# Fitting a minibinder to a bacterial SET domain methyltransferase

A phenylalanine on a loop, close in sequence to a tryptophan, marks the binding site on this bacterial SET domain-containing protein-lysine N-methyltransferase. A 67-residue minibinder lies across it, using its second and third helices and the loop between them. All structures here are computed, as is every verdict on whether a mutation strengthens binding, weakens it or leaves it alone.

Target: MVGGTRMQINKQHYPKAVIELKPSKIVPGQVGLFALTDFEEHEIIIEKTAWNFDRLITWPEFETLDHHTKRKLVDFCYKTDKGIYAPQNINYLNIAYFFNHCCDPNSYCDSKGNYIARRHIKIGEEFTIDVEALMKRTVINFECHCGSPKCRKIIRI

Starting binder: GLKEEIAKRANELAEEYGKDPEFNELLTEFRESLADVDEDDEDILEMFKGDLEVVEEYIKEEAALKQ

Co-folded model of the target and the binder:
């Protein structure tokens, strides 16, 4: 049980499947997360587990990695001037990394790292978060086309 | 500061629960990851604070079950 991301599992009862990955309805060409059941406001969508904390991969270490590992880290993890903060093993990437951005989202991440329904979410709906609220950095930006009246157009992370 | 507060709590947990090999491993990995974090990086330190809260809840729950 050493060296990898571990999911905390309740051995008394196998958890229900409540989310799936499908082509995003918001971001063409991307994968999104979709509800397999209704979620009530404040319900936990994805629970934080004890072994899901990041480590720093410094830029010198990053440069020693193979091409595919570098690509996945850049695509999914956040970058700082010292390196990339990433899961302990990129092959155990948390499904939460597939949340797409919306400026008026239906979900949020709480202070413990749980992903929570911000509103009632219907079966079949795509989960969204405000990625700018998650981390306040100005390292990159992208254009947002979420369609919300509150759309900020440019999202900085 | 915040980094020192997080580290202090992690050390307290390691003192209390560290005889258990699983808890020791978890806390050692957490403390090693925290050590690399810049003390001025408030966003990252807030994430680590939340991570430690979850680690603590896990350890206390598991310790109670092992009685």
């Amino acid at each position: 049980m050493v060296g990898g991301t571990r999911m905390q599992i309740n051995k008394q009862h196998y958890p229900k499947a409540v989310i799936e990955l499908k082509p995003s309805k918001i971001v063409p060409g991307q994968v999104g997360l979709f509800a397999l059941t209704d979620f009530e406001e404040h319900e936990i969508i994805i629970e934080k587990t004890a072994w899901n904390f990041d480590r720093l991969i410094t830029w010198p270490e990053f440069e020693t990695l193979d091409h595919h590992t570098k690509r996945k880290l850049v695509d999914f993890c956040y970058k700082t001037d010292k390196g990339i903060y990433a899961p302990q093993n990129i092959n155990y990437l948390n499904i939460a990394y597939f949340f797409n951005h919306c400026c008026d989202p239906n979900s949020y991440c709480d202070s413990k790292g749980n992903y929570i329904a911000r509103r009632h979410i219907k079966i079949g709906e795509e989960f969204t978060i405000d990625v700018e609220a998650l981390m306040k950095r100005t390292v990159i930006n992208f254009e947002c086309h979420c369609g919300s009246p509150k759309c900020r157009k440019i999202i900085r992370i | 500061g915040l980094k020192e507060e997080i580290a202090k709590r992690a050390n307290e947990l390691a003192e209390e629960y560290g005889k258990d090999p699983e808890f020791n491993e978890l806390l050692t990995e957490f403390r090693e990851s925290l050590a690399d974090v810049d003390e001025d990086d408030e966003d990252i330190l807030e994430m680590f604070k939340g991570d430690l809260e979850v680690v603590e809840e896990y350890i206390k729950e598991e310790a109670a079950l092992k009685q």

Each mutant is made from the parent, meaning the best design so far, and compared with it. All mutations are in the binder.

## F48Y

Binder F48, in helix 3, only grazes target D54. With tyrosine here, the design ranks far lower. The model cannot place this mutant on the target with confidence, so there are no contacts to explain why one hydroxyl costs so much.

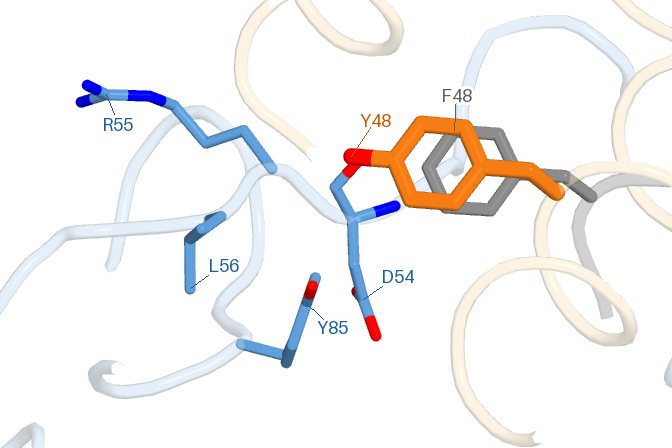
F48Y near target D54, R55, L56 and Y85, with the old side chain gray, the new one orange and target residues blue. Only one of the repeated predictions is pictured each time, with dashes for its possible hydrogen bonds; the description keeps to bonds found in a majority of the models.

## E29L

Binder E29, in helix 2, rests against target F53. Leucine brings a large predicted gain, and this mutant becomes the parent. L29 keeps F53 and reaches target Q88. Elsewhere, binder D41 gains a salt bridge to target R137, while binder E22 leaves target W51. A hydrocarbon side chain probably covers the aromatic ring better than a carboxylate, which prefers water.

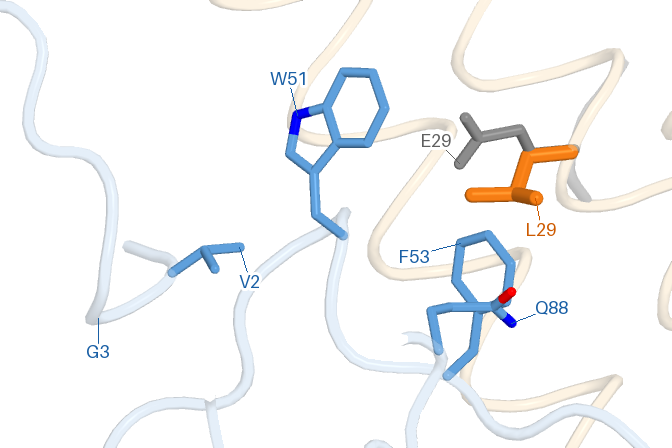
E29L beside target W51, F53 and Q88.

## V54Q

Binder V54, in helix 3, nestles against target K48, T49 and K112. The glutamine mutant is much less likely to bind, by the model. Q54 retains only K48, and binder E57 loses its salt bridge to K112, although binder Y58 picks up target W51. Compact valine seems to fit among the lysines' hydrocarbon stems better than a longer, polar chain.

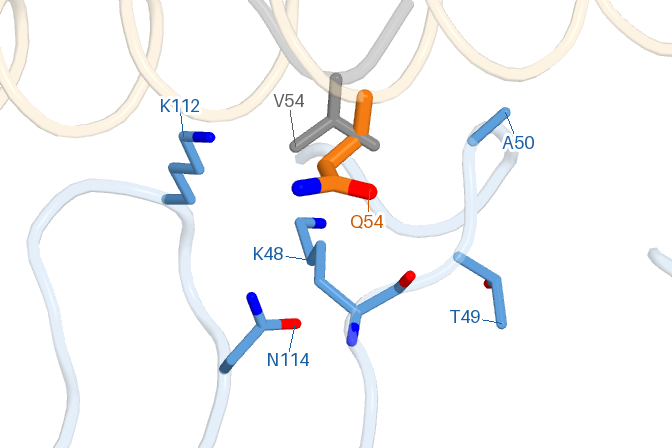
V54Q among target K48, T49 and K112.

## F30W

Binder F30, in helix 2, meets target F53 as one aromatic residue against another. Tryptophan is expected to hurt. W30 touches the same partner and adds no other, so the contacts do not explain the loss, though the larger ring may fit less comfortably.

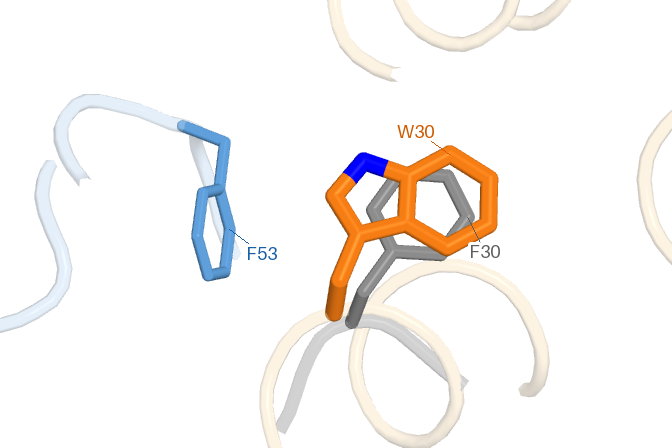
F30W against target F53.

## F48Y with L29 in place

In the parent carrying L29, binder F48 still just brushes target D54. This time tyrosine ranks about level and is not kept. Y48 hydrogen-bonds to the backbone of D54 and touches target Y85, while binder V37 loses Y85, perhaps an even trade. The same mutation can fare very differently in different parents.

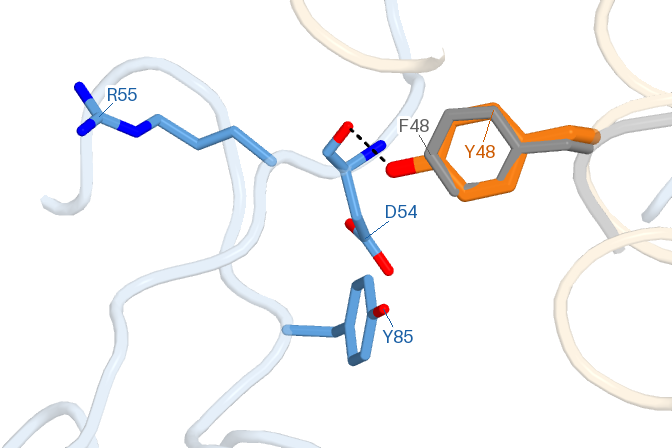
F48Y with target D54, R55 and Y85.

## F48L

Leucine now replaces binder F48 and its faint contact with target D54. The result is a large predicted loss. L48 only skims target D54 and Y85, and contacts shift widely. Binder D36, V37 and D41 lose target L56, Y85 and R137, respectively, while binder E22, D40 and M47 gain W51, K82 and Y85. The ring may help hold the binder's shape, although tyrosine's mixed results show that a ring alone is no guarantee.

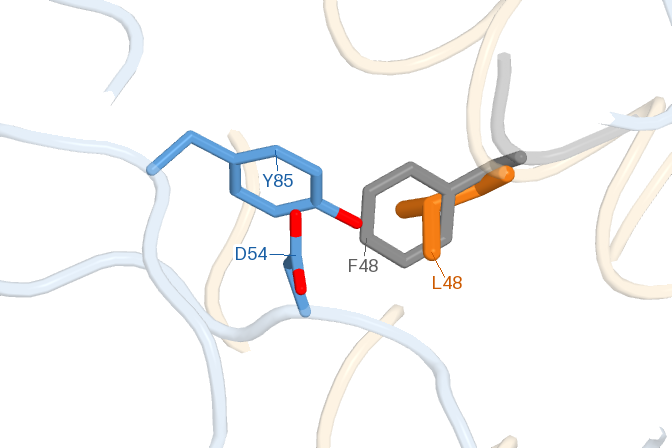
F48L near target D54 and Y85.

## E25A

In the parent, binder E25 of helix 2 leans on target W51. Trimming it to alanine is predicted to destabilize the complex. A25 hardly reaches the tryptophan, suggesting that glutamate's length provides useful cover for the ring.

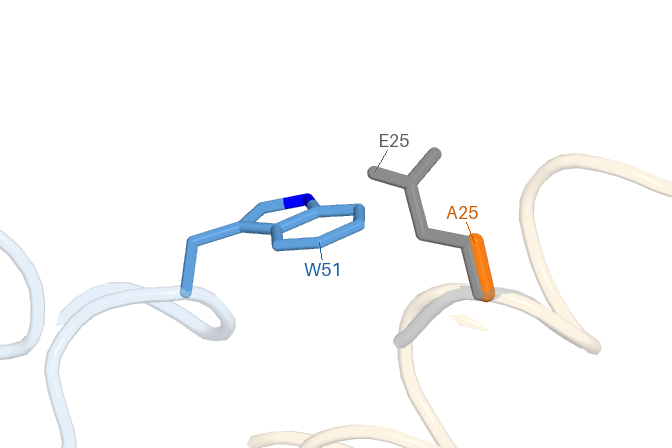
E25A next to target W51.

## L29P

Binder L29 contacts target F53 and Q88. With proline in its place, the design ranks far below the parent. P29 keeps only F53, and binder E25 and S33 come away from target W51 and F53, respectively. Proline lacks the backbone NH that a helix needs for hydrogen bonding, so it probably distorts the turns on either side.

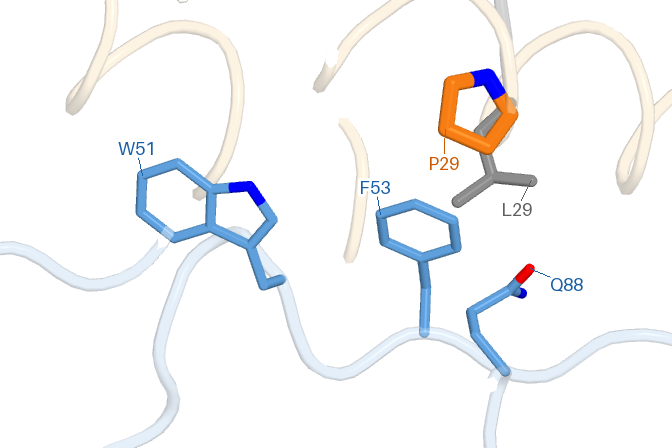
L29P with target W51, F53 and Q88.

## V54D

Aspartate replaces binder V54 among target K48, T49 and K112. Despite the neighboring positive charges, this is expected to hurt badly. No reliable binding arrangement emerges. As with glutamine, the likely problem is a polar group in a spot suited to nonpolar contact.

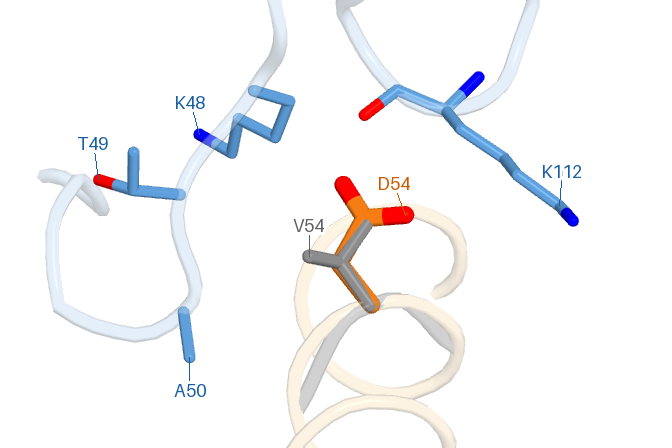
V54D laid onto the parent's pose, near target K48, T49, A50 and K112.

## L26F

Binder L26, in helix 2, sits against target A50, W51 and F53. Phenylalanine makes the design far less likely to bind, by the model. The mutant's placement is too uncertain to read contacts from, but a rigid ring may be too bulky for the space leucine fills.

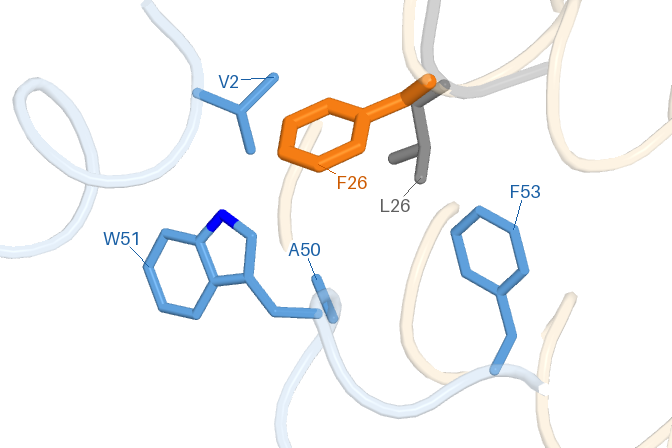
L26F among target A50, W51 and F53.

## E61K

Binder E61, in helix 3, has no lasting contact with the target. Reversing its charge leaves the ranking essentially unchanged, and the parent stays. K61 finds no stable partner either, which probably explains the tolerance. Elsewhere, binder E22 regains target W51 and binder S33 loses target R55.

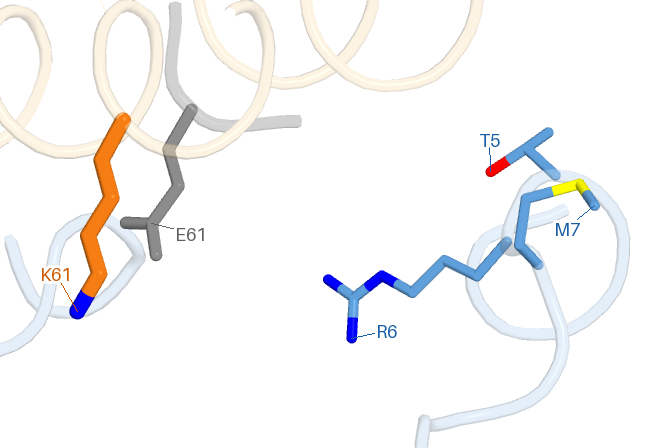
E61K with target T5, R6 and M7.

## D51N

Binder D51, in helix 3, forms a salt bridge with target K48 and touches target F53. Its neutral counterpart, asparagine, is predicted to destabilize the complex severely. N51 still touches F53 and hydrogen-bonds to K48. Because the shape hardly changes, the missing negative charge is the likely cause.

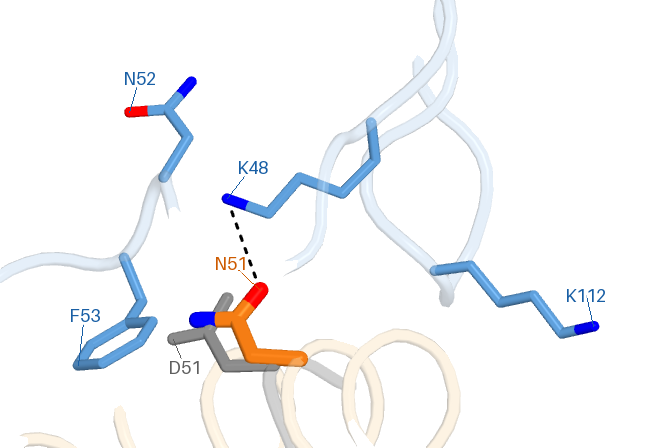
D51N beside target K48 and F53.

## S33Y

Binder S33, in helix 2, touches target F53 and R55 and hydrogen-bonds to target Q88. Tyrosine is expected to help, and this mutant becomes the parent. Y33 gives up the hydrogen bond but lies against target F53, D54, R55 and Q88. Binder D41 gains a salt bridge to target K82, binder D43 a hydrogen bond to target Y78, and binder F48 contact with target Y85, while binder D36 leaves target L56. The broad ring probably covers surface that serine leaves open.

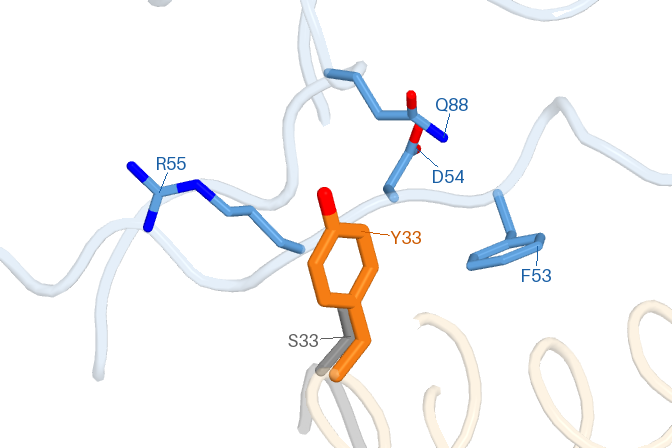
S33Y against target F53, D54, R55 and Q88.

## D38L

Binder D38, in the connecting loop, lies against target K82 and forms a salt bridge with it. A large predicted loss follows the change to leucine. L38 still touches K82 but cannot pair with its charge. Binder D41 and D43 lose salt bridges to target K82 and R137, respectively, and binder F48 loses target Y85. A greasy side chain probably unsettles this acidic loop where it faces basic residues.

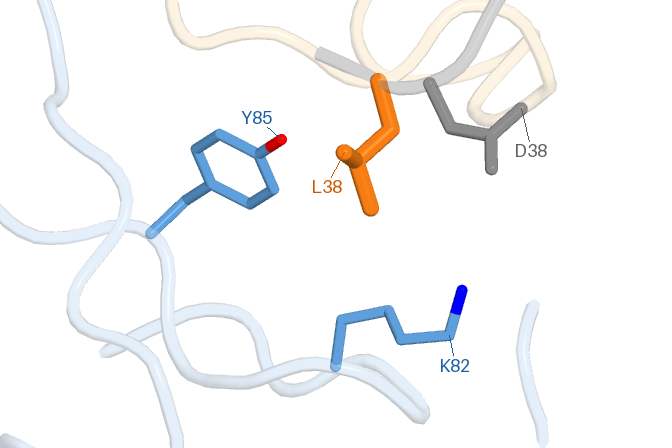
D38L near target K82 and Y85.

## V54Q with L29 and Y33 in place

Binder V54 still contacts target K48, T49 and K112 in this parent. Glutamine again ranks lower, though less steeply than before. Q54 once more holds only K48, supporting the idea that valine's compact, nonpolar shape suits this spot.

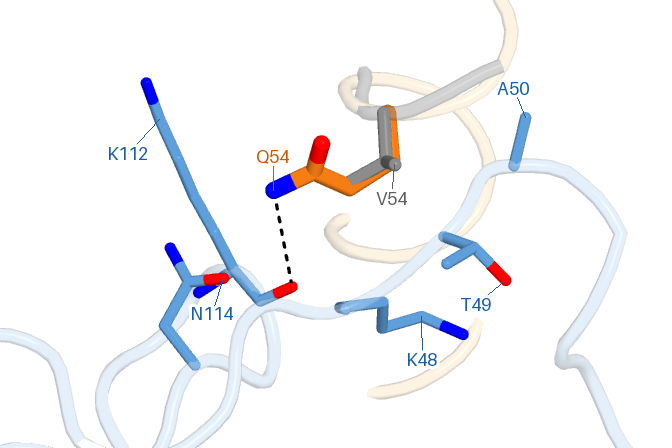
V54Q in the Y33 parent, among target K48, T49 and K112.

## D38E

Glutamate lengthens binder D38, the salt-bridge partner of target K82, by one carbon. The model sees neither a clear gain nor a clear loss, and the parent stays. E38 touches K82 without forming the bridge. Set beside leucine, this suggests that an acidic, water-friendly residue matters more here than that particular pairing.

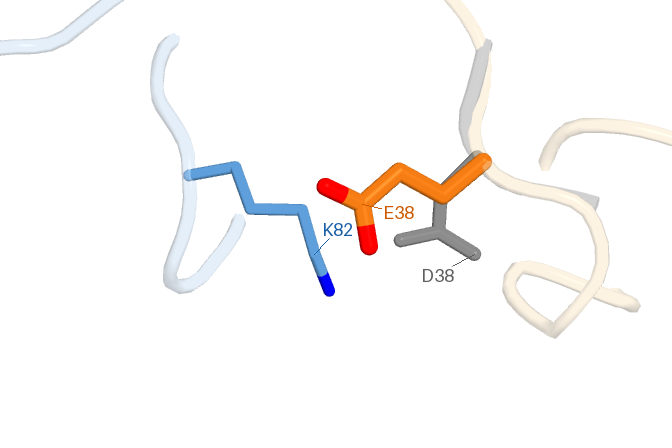
D38E next to target K82.

## The resulting design

The best design is E29L/S33Y, which ranks far above the start and has a confidently predicted interface.

Final binder: GLKEEIAKRANELAEEYGKDPEFNELLTLFREYLADVDEDDEDILEMFKGDLEVVEEYIKEEAALKQ

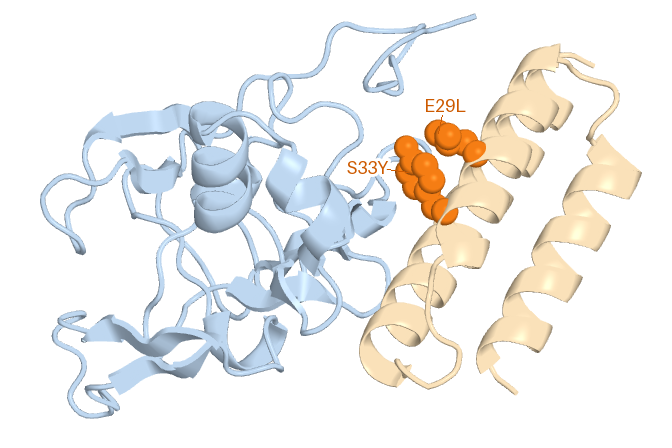
The whole final complex, with the target pale blue, the binder pale orange and the side chains changed by E29L/S33Y as orange spheres.

## What this target wants from a binder

The predictions favor close, well-sized cover of target F53 and its neighbors A50 and W51. On the binder, that means leucine at 26 and 29, phenylalanine at 30, tyrosine at 33, and a side chain at 25 long enough to reach W51. Extra bulk is favored at 33 but disfavored at 26 and 30.

Around this patch, the target's lysines call for different chemistry at different binder positions. The model prefers a negative charge at 51 for target K48, nonpolar valine at 54 between target K48 and K112, and either acidic residue at 38 near target K82. Phenylalanine remains the safest choice at binder position 48, while 61 tolerates a charge reversal.

The changes to avoid, by these predictions, are proline within helix 2, polar residues at 54, neutralizing 51, shortening 25 to alanine, and leucine at 38 or 48.